# Mutational analysis of a minibinder against nicotinamide-nucleotide amidase

Target, nicotinamide-nucleotide amidase: MTAARSASVVLAALRGRGETLAVAESLTGGLVAGELTGVPGASAVFRGSVTAYATELKRDLLGVVPGLLRERGAVDAEVARQMADGARRVLGADWGIATTGVAGPEPQDGKPVGTVFVAVAGPGGVRKVTELRLNGSRSDIRRESVRGVLELLADSLAEGSPERPVGEPAGNARAQDTEHNGGT

Starting minibinder, 72 residues: MMKIPVDALGDPELAAILRDLLEAQGPDASEDERELAARIAEVLARRHGIDARVILEKRGEDYRLRLEPRRR

A model of the two together, with the target as the first chain:
Amino acid sequence: MTAARSASVVLAALRGRGETLAVAESLTGGLVAGELTGVPGASAVFRGSVTAYATELKRDLLGVVPGLLRERGAVDAEVARQMADGARRVLGADWGIATTGVAGPEPQDGKPVGTVFVAVAGPGGVRKVTELRLNGSRSDIRRESVRGVLELLADSLAEGSPERPVGEPAGNARAQDTEHNGGT
Amino acid sequence: MMKIPVDALGDPELAAILRDLLEAQGPDASEDERELAARIAEVLARRHGIDARVILEKRGEDYRLRLEPRRR
């Protein structure tokens, strides 16, 4: 799926849900926000973004735990997850997405070039992170990271509420209510 | 089973939302991309009280969104 198609799909879905989106970026440098704002009508859904390019800005702007950054560096699954949640909180959105990784030409934080983490935080306790192993130039890795985070968000928006065993505290049957076909 | 066109929902606002989602895919979307959009559309329909499978039907170069209400 192209980044442009993914951006169009996620914005249409979020508009239909009446929900908003915030973005945290590192290696992508604003390209995720750029892809989203390129879609007409994005302002109904997209609230804004934070480009926390310097490592300390992930702490200072997005609230990533300092000990985590000291011990694991910026290119880490939990850092990405906290960046997504931080963007969601700071910008007052229902959903947050984040990118952090190594675009090159040199490795970073003990990770090889092309290591990228993308994360989604959303309502109902949604917390997803995916490690991407990307190839190509710096430009290719950044572009593929934009695609990857938007696809992860689209995947998250495709998930219905799971049916839950009896007694689950978060058993929300409204999203699972069925209309029965009378075609017997 | 009966497939219902989205316009037959009697909810023009929901119908417009679901069509916008289909159109957001564009003409060159792969089968996997269209399937993902269909699953997103099912979630949207369910949030509006409609439990149905969403089926994308190709007619020439166009796609139409159809709803297949679930059986008990």
């Amino acid at each position: 799926m192209t980044a442009a198609r993914s951006a169009s799909v996620v914005l249409a879905a979020l508009r239909g849900r009446g929900e908003t989106l915030a973005v945290a970026e590192s290696l992508t440098g604003g390209l995720v926000a750029g892809e989203l704002t390129g879609v007409p009508g994005a302002s109904a859904v997209f609230r804004g973004s934070v480009t926390a390019y310097a490592t300390e800005l992930k702490r200072d702007l997005l609230g990533v735990v300092p000990g985590l950054l000291r011990e694991r560096g910026a290119v880490d699954a939990e850092v990405a997850r906290q960046m997504a949640d931080g963007a969601r909180r700071v910008l007052g959105a229902d959903w947050g997405i984040a990118t952090t990784g190594v675009a090159g030409p040199e490795p970073q934080d003990g990770k090889p070039v092309g290591t990228v983490f993308v994360a989604v935080a959303g309502p109902g306790g949604v917390r997803k992170v995916t490690e991407l192993r990307l190839n190509g130039s710096r430009s290719d890795i950044r572009r593929e990271s934009v695609r990857g985070v938007l696809e992860l968000l689209a995947d998250s928006l495709a998930e219905g509420s799971p049916e839950r065993p009896v007694g689950e505290p978060a058993g929300n049957a409204r999203a699972q209510d069925t209309e029965h076909n009378g075609g017997t | 089973m009966m497939k219902i066109p989205v316009d037959a929902l009697g909810d023009p606002e929901l119908a417009a939302i679901l069509r916008d989602l289909l159109e957001a895919q564009g003409p060159d979307a792969s089968e996997d991309e269209r399937e993902l959009a269909a699953r997103i559309a099912e979630v949207l329909a369910r949030r509006h009280g409609i439990d149905a499978r969403v089926i994308l039907e190709k007619r020439g170069e166009d796609y139409r969104l159809r709803l297949e209400p679930r059986r008990r």

The site was a helical surface of small and nonpolar target residues, including Val9, Ala12, Gly16, Ala154 and Ala158, bordered by the charged target residues Arg5, Arg15, Arg17 and Glu19. The starting binder covered it with Ile17, Leu21 and Ala24 from helix 1 and Leu36, Ile40, Val43 and Leu44 from helix 2. At the margins, binder Asp20, Glu33 and Arg47 formed salt bridges with target Arg15, Arg5 and Glu19, respectively.

All structures and binding effects described here were computed, not measured. Each variant was made from, and compared with, the current lead, meaning the best design up to that point. Residues below belong to the binder unless assigned to the target.

## The interhelix loop and the far end of helix 2

The double mutation Ala29Ser and Arg46Glu sharply decreased predicted affinity. Ala29, in the loop between the helices, had rested against target Arg5, while Arg46 on helix 2 had only grazed target Gly160. The variant could not be placed reliably on the target, and this pair alone did not show which mutation was responsible.

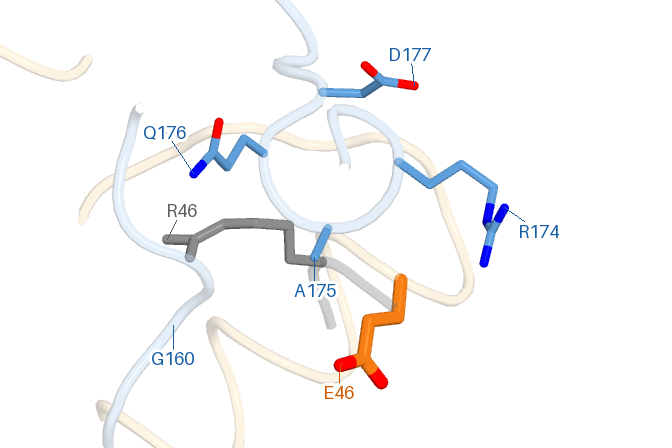
Arg46Glu near target Gly160 and Arg174 to Asp177, with the old side chain in gray, the new one in orange and target residues in blue. Throughout, dashed lines are the polar contacts of just the one model drawn; some don't hold up in repeat predictions, and the text doesn't count them.

Asp28Tyr, in the same loop, also caused a large decrease in predicted affinity. Asp28 had made marginal contact with target Arg5, and no dependable complex was obtained with tyrosine. The mutation may have removed a useful attraction to that arginine or crowded the loop with an aromatic ring.

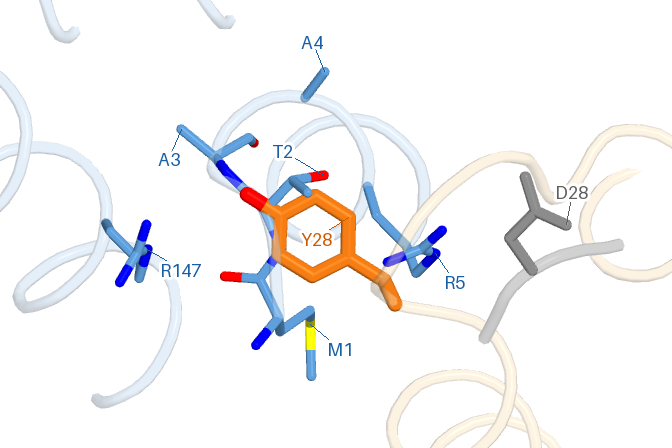
Asp28Tyr beside target Met1 to Arg5 and Arg147.

With Arg46Glu alone, predicted affinity decreased steeply and the binding mode was again uncertain. This mutation was therefore sufficient for a loss like that of the first variant, leaving the effect of Ala29Ser unknown. The faint contact with target Gly160 hardly explained the result, although a new negative charge might have been repelled by acidic target residues in that region.

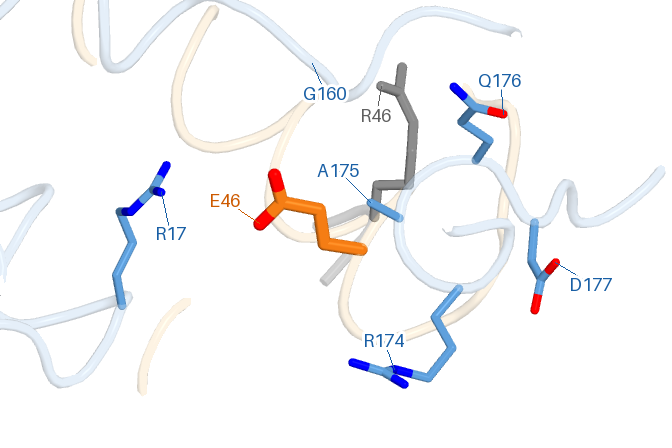
Arg46Glu with target Arg17, Gly160 and Arg174 to Asp177.

## The paired helical faces

Ile17Gln, on helix 1, increased predicted affinity, and the variant became the current lead. Isoleucine had simply lain against target Gly16, whereas glutamine kept that contact and added a hydrogen bond to its backbone. Glycine leaves the main chain accessible, which probably suited a side-chain amide. Elsewhere, Ile40 exchanged target Ala154 for target Ala13, and Leu21 loosened from target Val9.

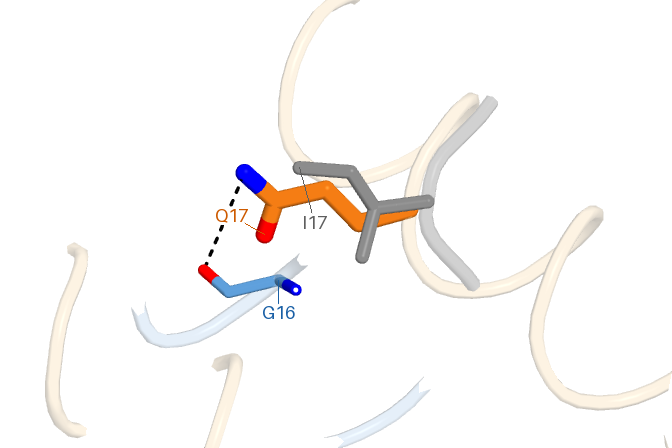
Ile17Gln next to target Gly16.

Further along helix 1, Ala24Met greatly decreased predicted affinity. Methionine touched target Ser8 just as alanine had, but the hydrogen bond from Gln17 to target Gly16 disappeared. The longer side chain plausibly acted as a wedge, disturbing the seating of the helix two turns away.

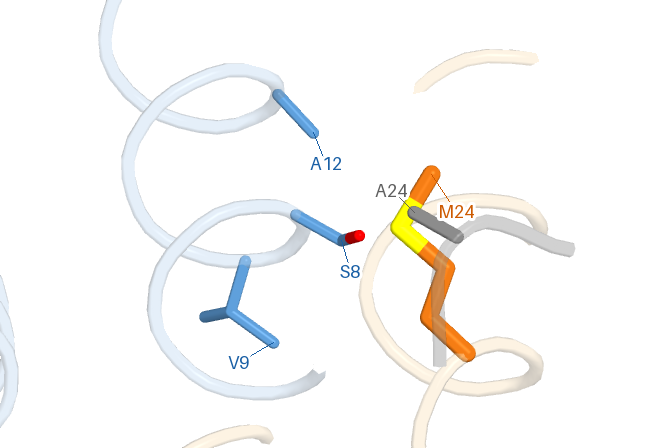
Ala24Met facing target Ser8, Val9 and Ala12.

When Ala24Ile was combined with Leu44Gly, predicted affinity decreased markedly. Ala24 had sat against target Ser8, and Leu44 on helix 2 had covered target Gly16 and Arg17; the variant had no well-defined placement. Isoleucine could have crowded a close approach, while glycine removed a nonpolar side chain and may have destabilized the helix. Their contributions were not separated.

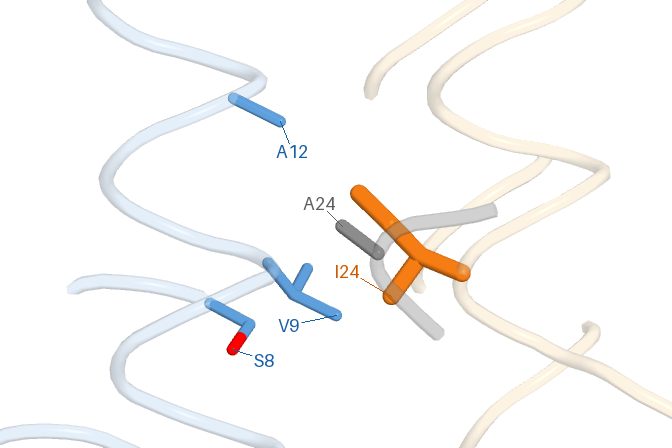
Ala24Ile opposite target Ser8, Val9 and Ala12.

Leu36Lys with Arg46Glu, both on helix 2, gave a large decrease in predicted affinity. In the lead, Leu36 had contacted target Ala154, and Arg46 had brushed target Gly160 and Ser161. No reliable complex emerged. A charged lysine would be expected to suit that nonpolar contact poorly, but Arg46Glu had already been damaging alone, so the loss could not be assigned to Leu36Lys.

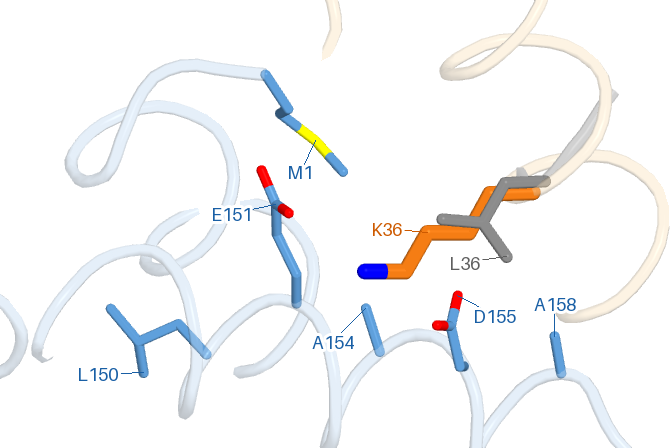
Leu36Lys among target Met1, Glu151, Ala154, Asp155 and Ala158.

Gln25Met on helix 1 and Glu35Arg on helix 2 together increased predicted affinity, and both were carried forward. Residue 25 kept its hydrogen bond to target Arg5, which used the binder's backbone and so did not require glutamine. Residue 35 had no persistent target contact before or after. The contacts did not account for the gain, and neither mutation could be credited individually.

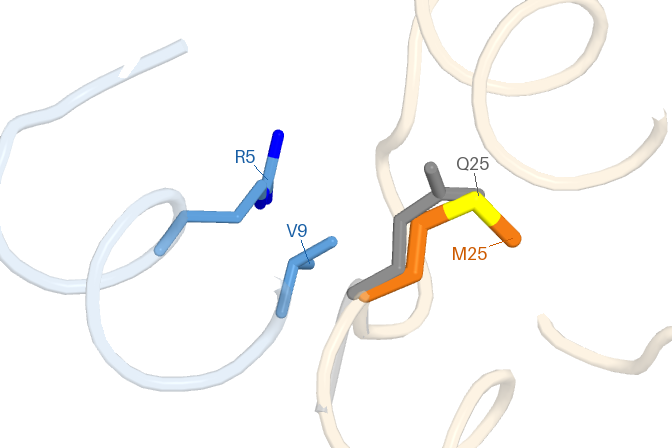
Gln25Met near target Arg5 and Val9.

After the adjacent helix 1 mutations Asp20Glu and Leu21Tyr, predicted affinity decreased sharply. Asp20 had lightly touched target Ala12 and Arg15, and Leu21 had skimmed target Val9 and Ala12. The variant could not be positioned with confidence. One possible cause was that tyrosine, with its rigid ring and polar hydroxyl, fitted poorly against this nonpolar stretch of the target helix.

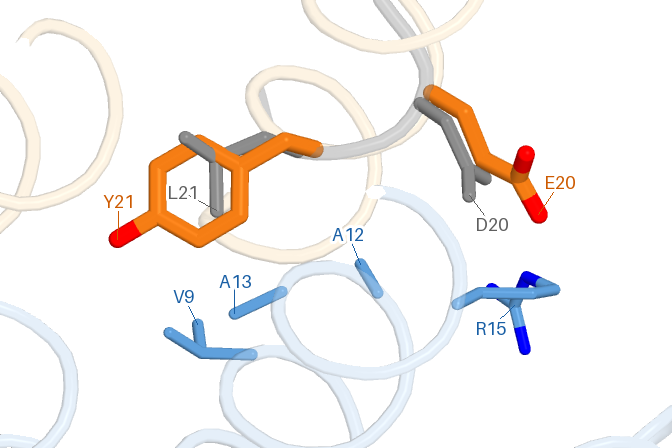
Asp20Glu and Leu21Tyr with target Val9, Ala12, Ala13 and Arg15.

## The charged rim and outlying positions

The loop mutation Glu61Asp left predicted affinity about the same, and the lead was retained. Neither side chain engaged the target consistently, so shortening the residue while preserving its charge had little apparent bearing on the interface.

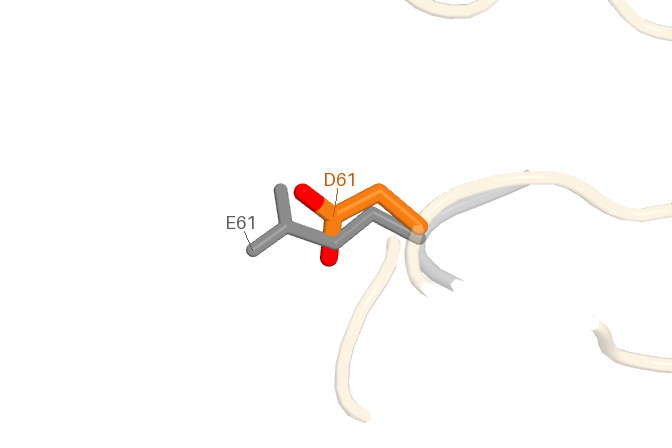
Glu61Asp, with no target residue near enough to be drawn.

Asp20Glu on its own made no appreciable difference to predicted affinity and was not kept. The longer glutamate turned a glancing contact with target Arg15 into a salt bridge, but such pairs often yield little where water competes for both charges. The result pointed to Leu21Tyr as the likely cause of the earlier loss with the double mutation.

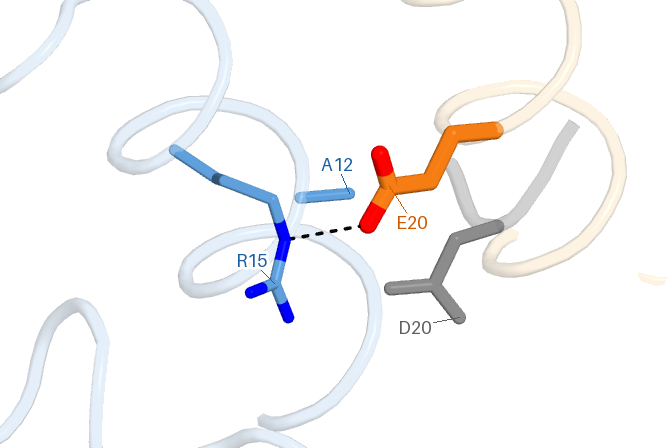
Asp20Glu beside target Ala12 and Arg15.

With Glu33Asp, on helix 2, predicted affinity held roughly steady and the lead stood. Aspartate preserved the salt bridge to target Arg5 and the contact with target Met1, but lost the hydrogen bond to the latter's backbone. That bond thus appeared dispensable in this setting.

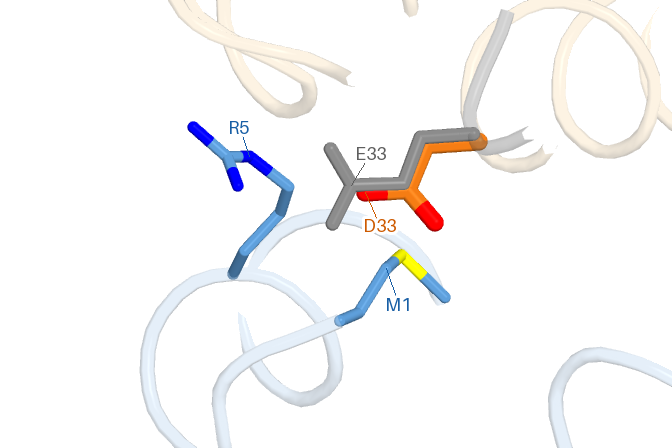
Glu33Asp with target Met1 and Arg5.

Leu18Phe was likewise neutral for predicted affinity and was set aside. Although it lay on helix 1 next to Gln17, position 18 made no lasting target contact with either side chain, so the larger ring added nothing evident to the interface.

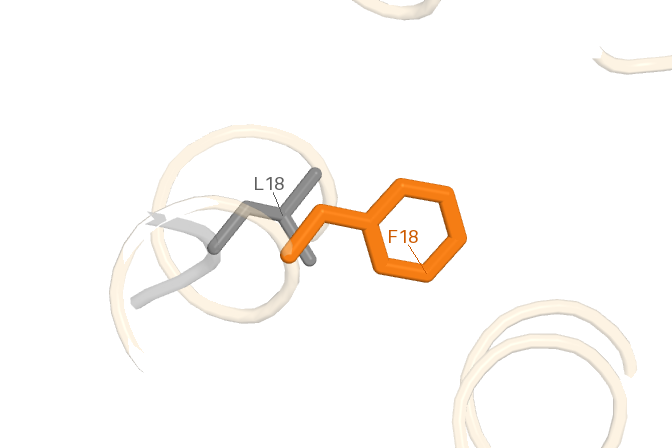
Leu18Phe, with no target residue within drawing distance.

## Helix 2 and the target's C-terminal segment

Pro5Thr in strand 1, paired with Ala37Val in helix 2, increased predicted affinity, and this variant became the current lead. Position 5 had no steady target contact in either form. Valine at position 37 reached target Val9, which alanine had not. The binder also shifted, with Leu21 replacing Ile40 against target Ala13. The new nonpolar contact offered the simplest explanation, but neither mutation was tested alone.

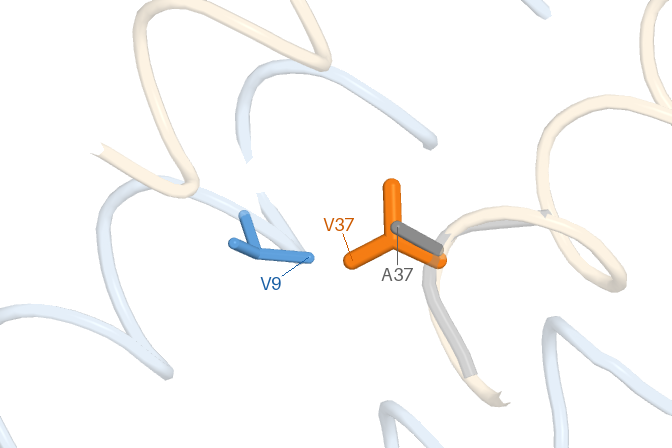
Ala37Val facing target Val9.

Introducing Asp20Trp on helix 1 and Arg53Tyr on strand 2 left predicted affinity essentially unchanged, and neither was adopted. Asp20 had scarcely reached target Ala12, whereas tryptophan lay across target Arg15 and Gly16. Position 53, previously unengaged, now contacted target Pro162, Arg164 and Pro165 and hydrogen-bonded to the backbone of target Glu163.

As the binder moved, Arg39 gained a hydrogen bond to target Ser161, and Glu42 touched that serine and paired with target Arg164. Much of the added interface involved a probably flexible target segment, and the cost of ordering it may have offset the new interactions.

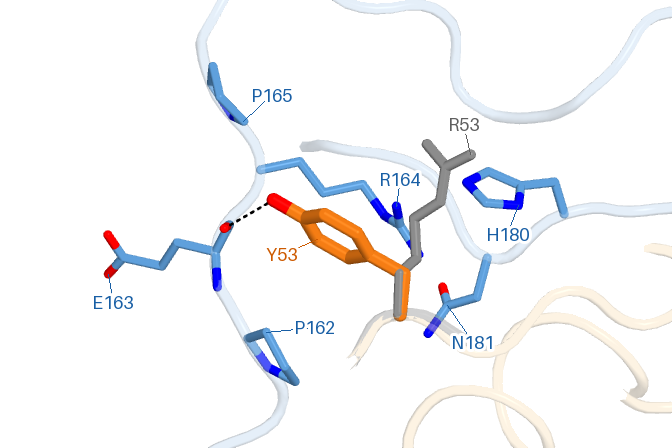
Arg53Tyr alongside target Pro162 to Pro165, His180 and Asn181.

The loop mutations Asp51Lys and Arg70Ala had little net effect on predicted affinity, so the lead stayed in place. Position 51 remained without a stable partner, while truncating Arg70 removed its contact with target Pro162, and the binder shifted. This again suggested that contacts with the target's tail contributed little.

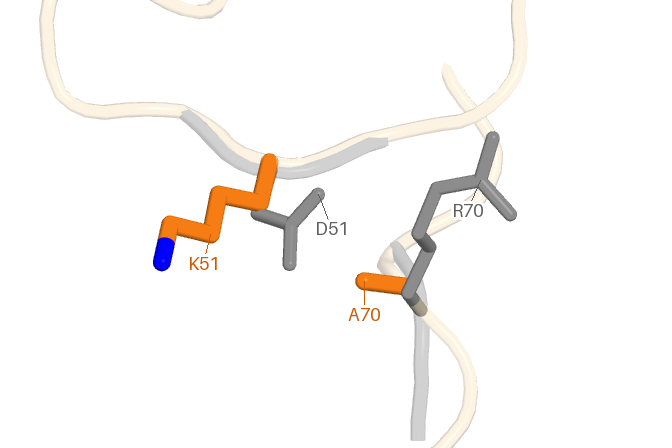
Asp51Lys and Arg70Ala, with no target residue close enough to appear.

For Arg47Tyr on helix 2 with Asp51Asn in the following loop, predicted affinity was comparable to that of the lead, which was kept. Arg47 had formed a salt bridge with target Glu19 and a hydrogen bond to the backbone of target Arg17, while lying close to that arginine's like charge. Tyrosine hydrogen-bonded to both residues and also touched target Pro162. In the shifted complex, Ile40 regained target Ala154, and residue 51 stayed unengaged. Losing an attraction and a repulsion together may have balanced out.

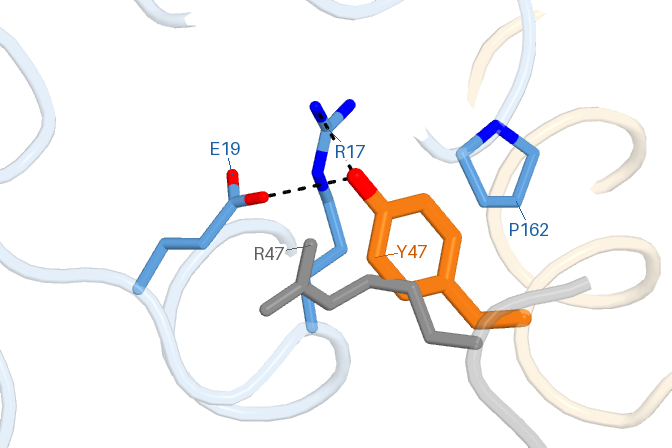
Arg47Tyr with target Arg17, Glu19 and Pro162.

Glu33Asp and Arg46His, at opposite ends of helix 2, produced no clear change in predicted affinity and were not carried forward. Asp33 kept its contacts with target Met1, including the hydrogen bond, but lost the salt bridge to target Arg5. The binder shifted, and Met25 also lost its bond to that arginine. Arg46 had hydrogen-bonded to the backbone of target Gly160, whereas histidine only brushed target Pro162, Pro165 and Val166. Tolerance of histidine suggested that the earlier Arg46Glu penalty arose more from introducing an acid than from removing arginine.

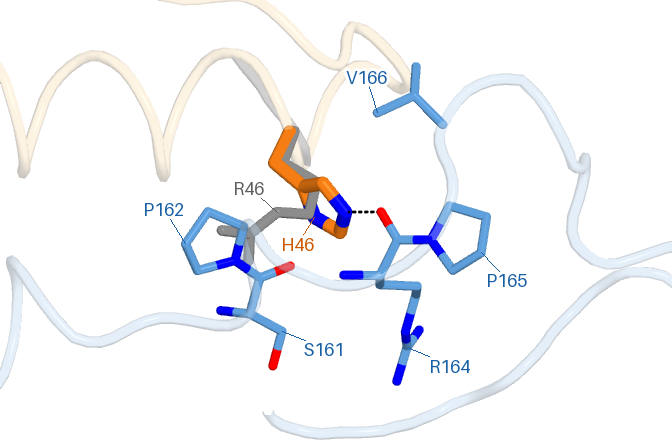
Arg46His near target Ser161, Pro162 and Arg164 to Val166.

## The interface as a whole

The best design overall carried Pro5Thr, Ile17Gln, Gln25Met, Glu35Arg and Ala37Val. Its predicted affinity was far higher than that of the starting binder, and its interface was modelled with confidence.

Final design: MMKITVDALGDPELAAQLRDLLEAMGPDASEDERRLVARIAEVLARRHGIDARVILEKRGEDYRLRLEPRRR

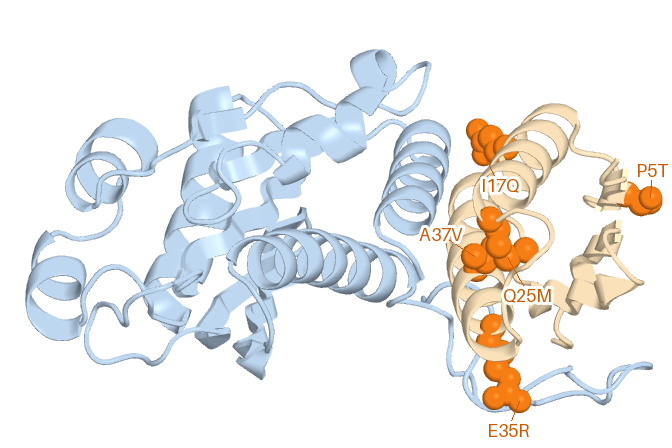
The final complex, with the target in pale blue, the binder in pale orange and side chains that differ from the start as orange spheres.

The predictions favored two closely seated helices presenting aliphatic side chains to the target's small residues. Leu21 met target Ala13, Ala24 met target Ser8 and Val9, and Val37 also reached target Val9. Leu36, Ile40 and Val43 covered target Ala154 and Ala158, while Leu44 lay over target Gly16 and Arg17, although these contacts were not tested individually. The only gain traced to a single mutation came from glutamine at position 17, which offered an amide to the backbone of target Gly16.

At the rim, the predictions accepted either acid at position 33, near target Met1 and Arg5, and arginine or tyrosine as a hydrogen-bonding partner at position 47. Position 46 tolerated arginine or histidine. They disfavored glutamate at 46, tyrosine at 28, bulk at 24 and, by inference, tyrosine at 21. Extra contacts with target Arg15 or the target's tail brought no evident benefit, so the predictions favored a close fit on the central helical surface over a larger interface.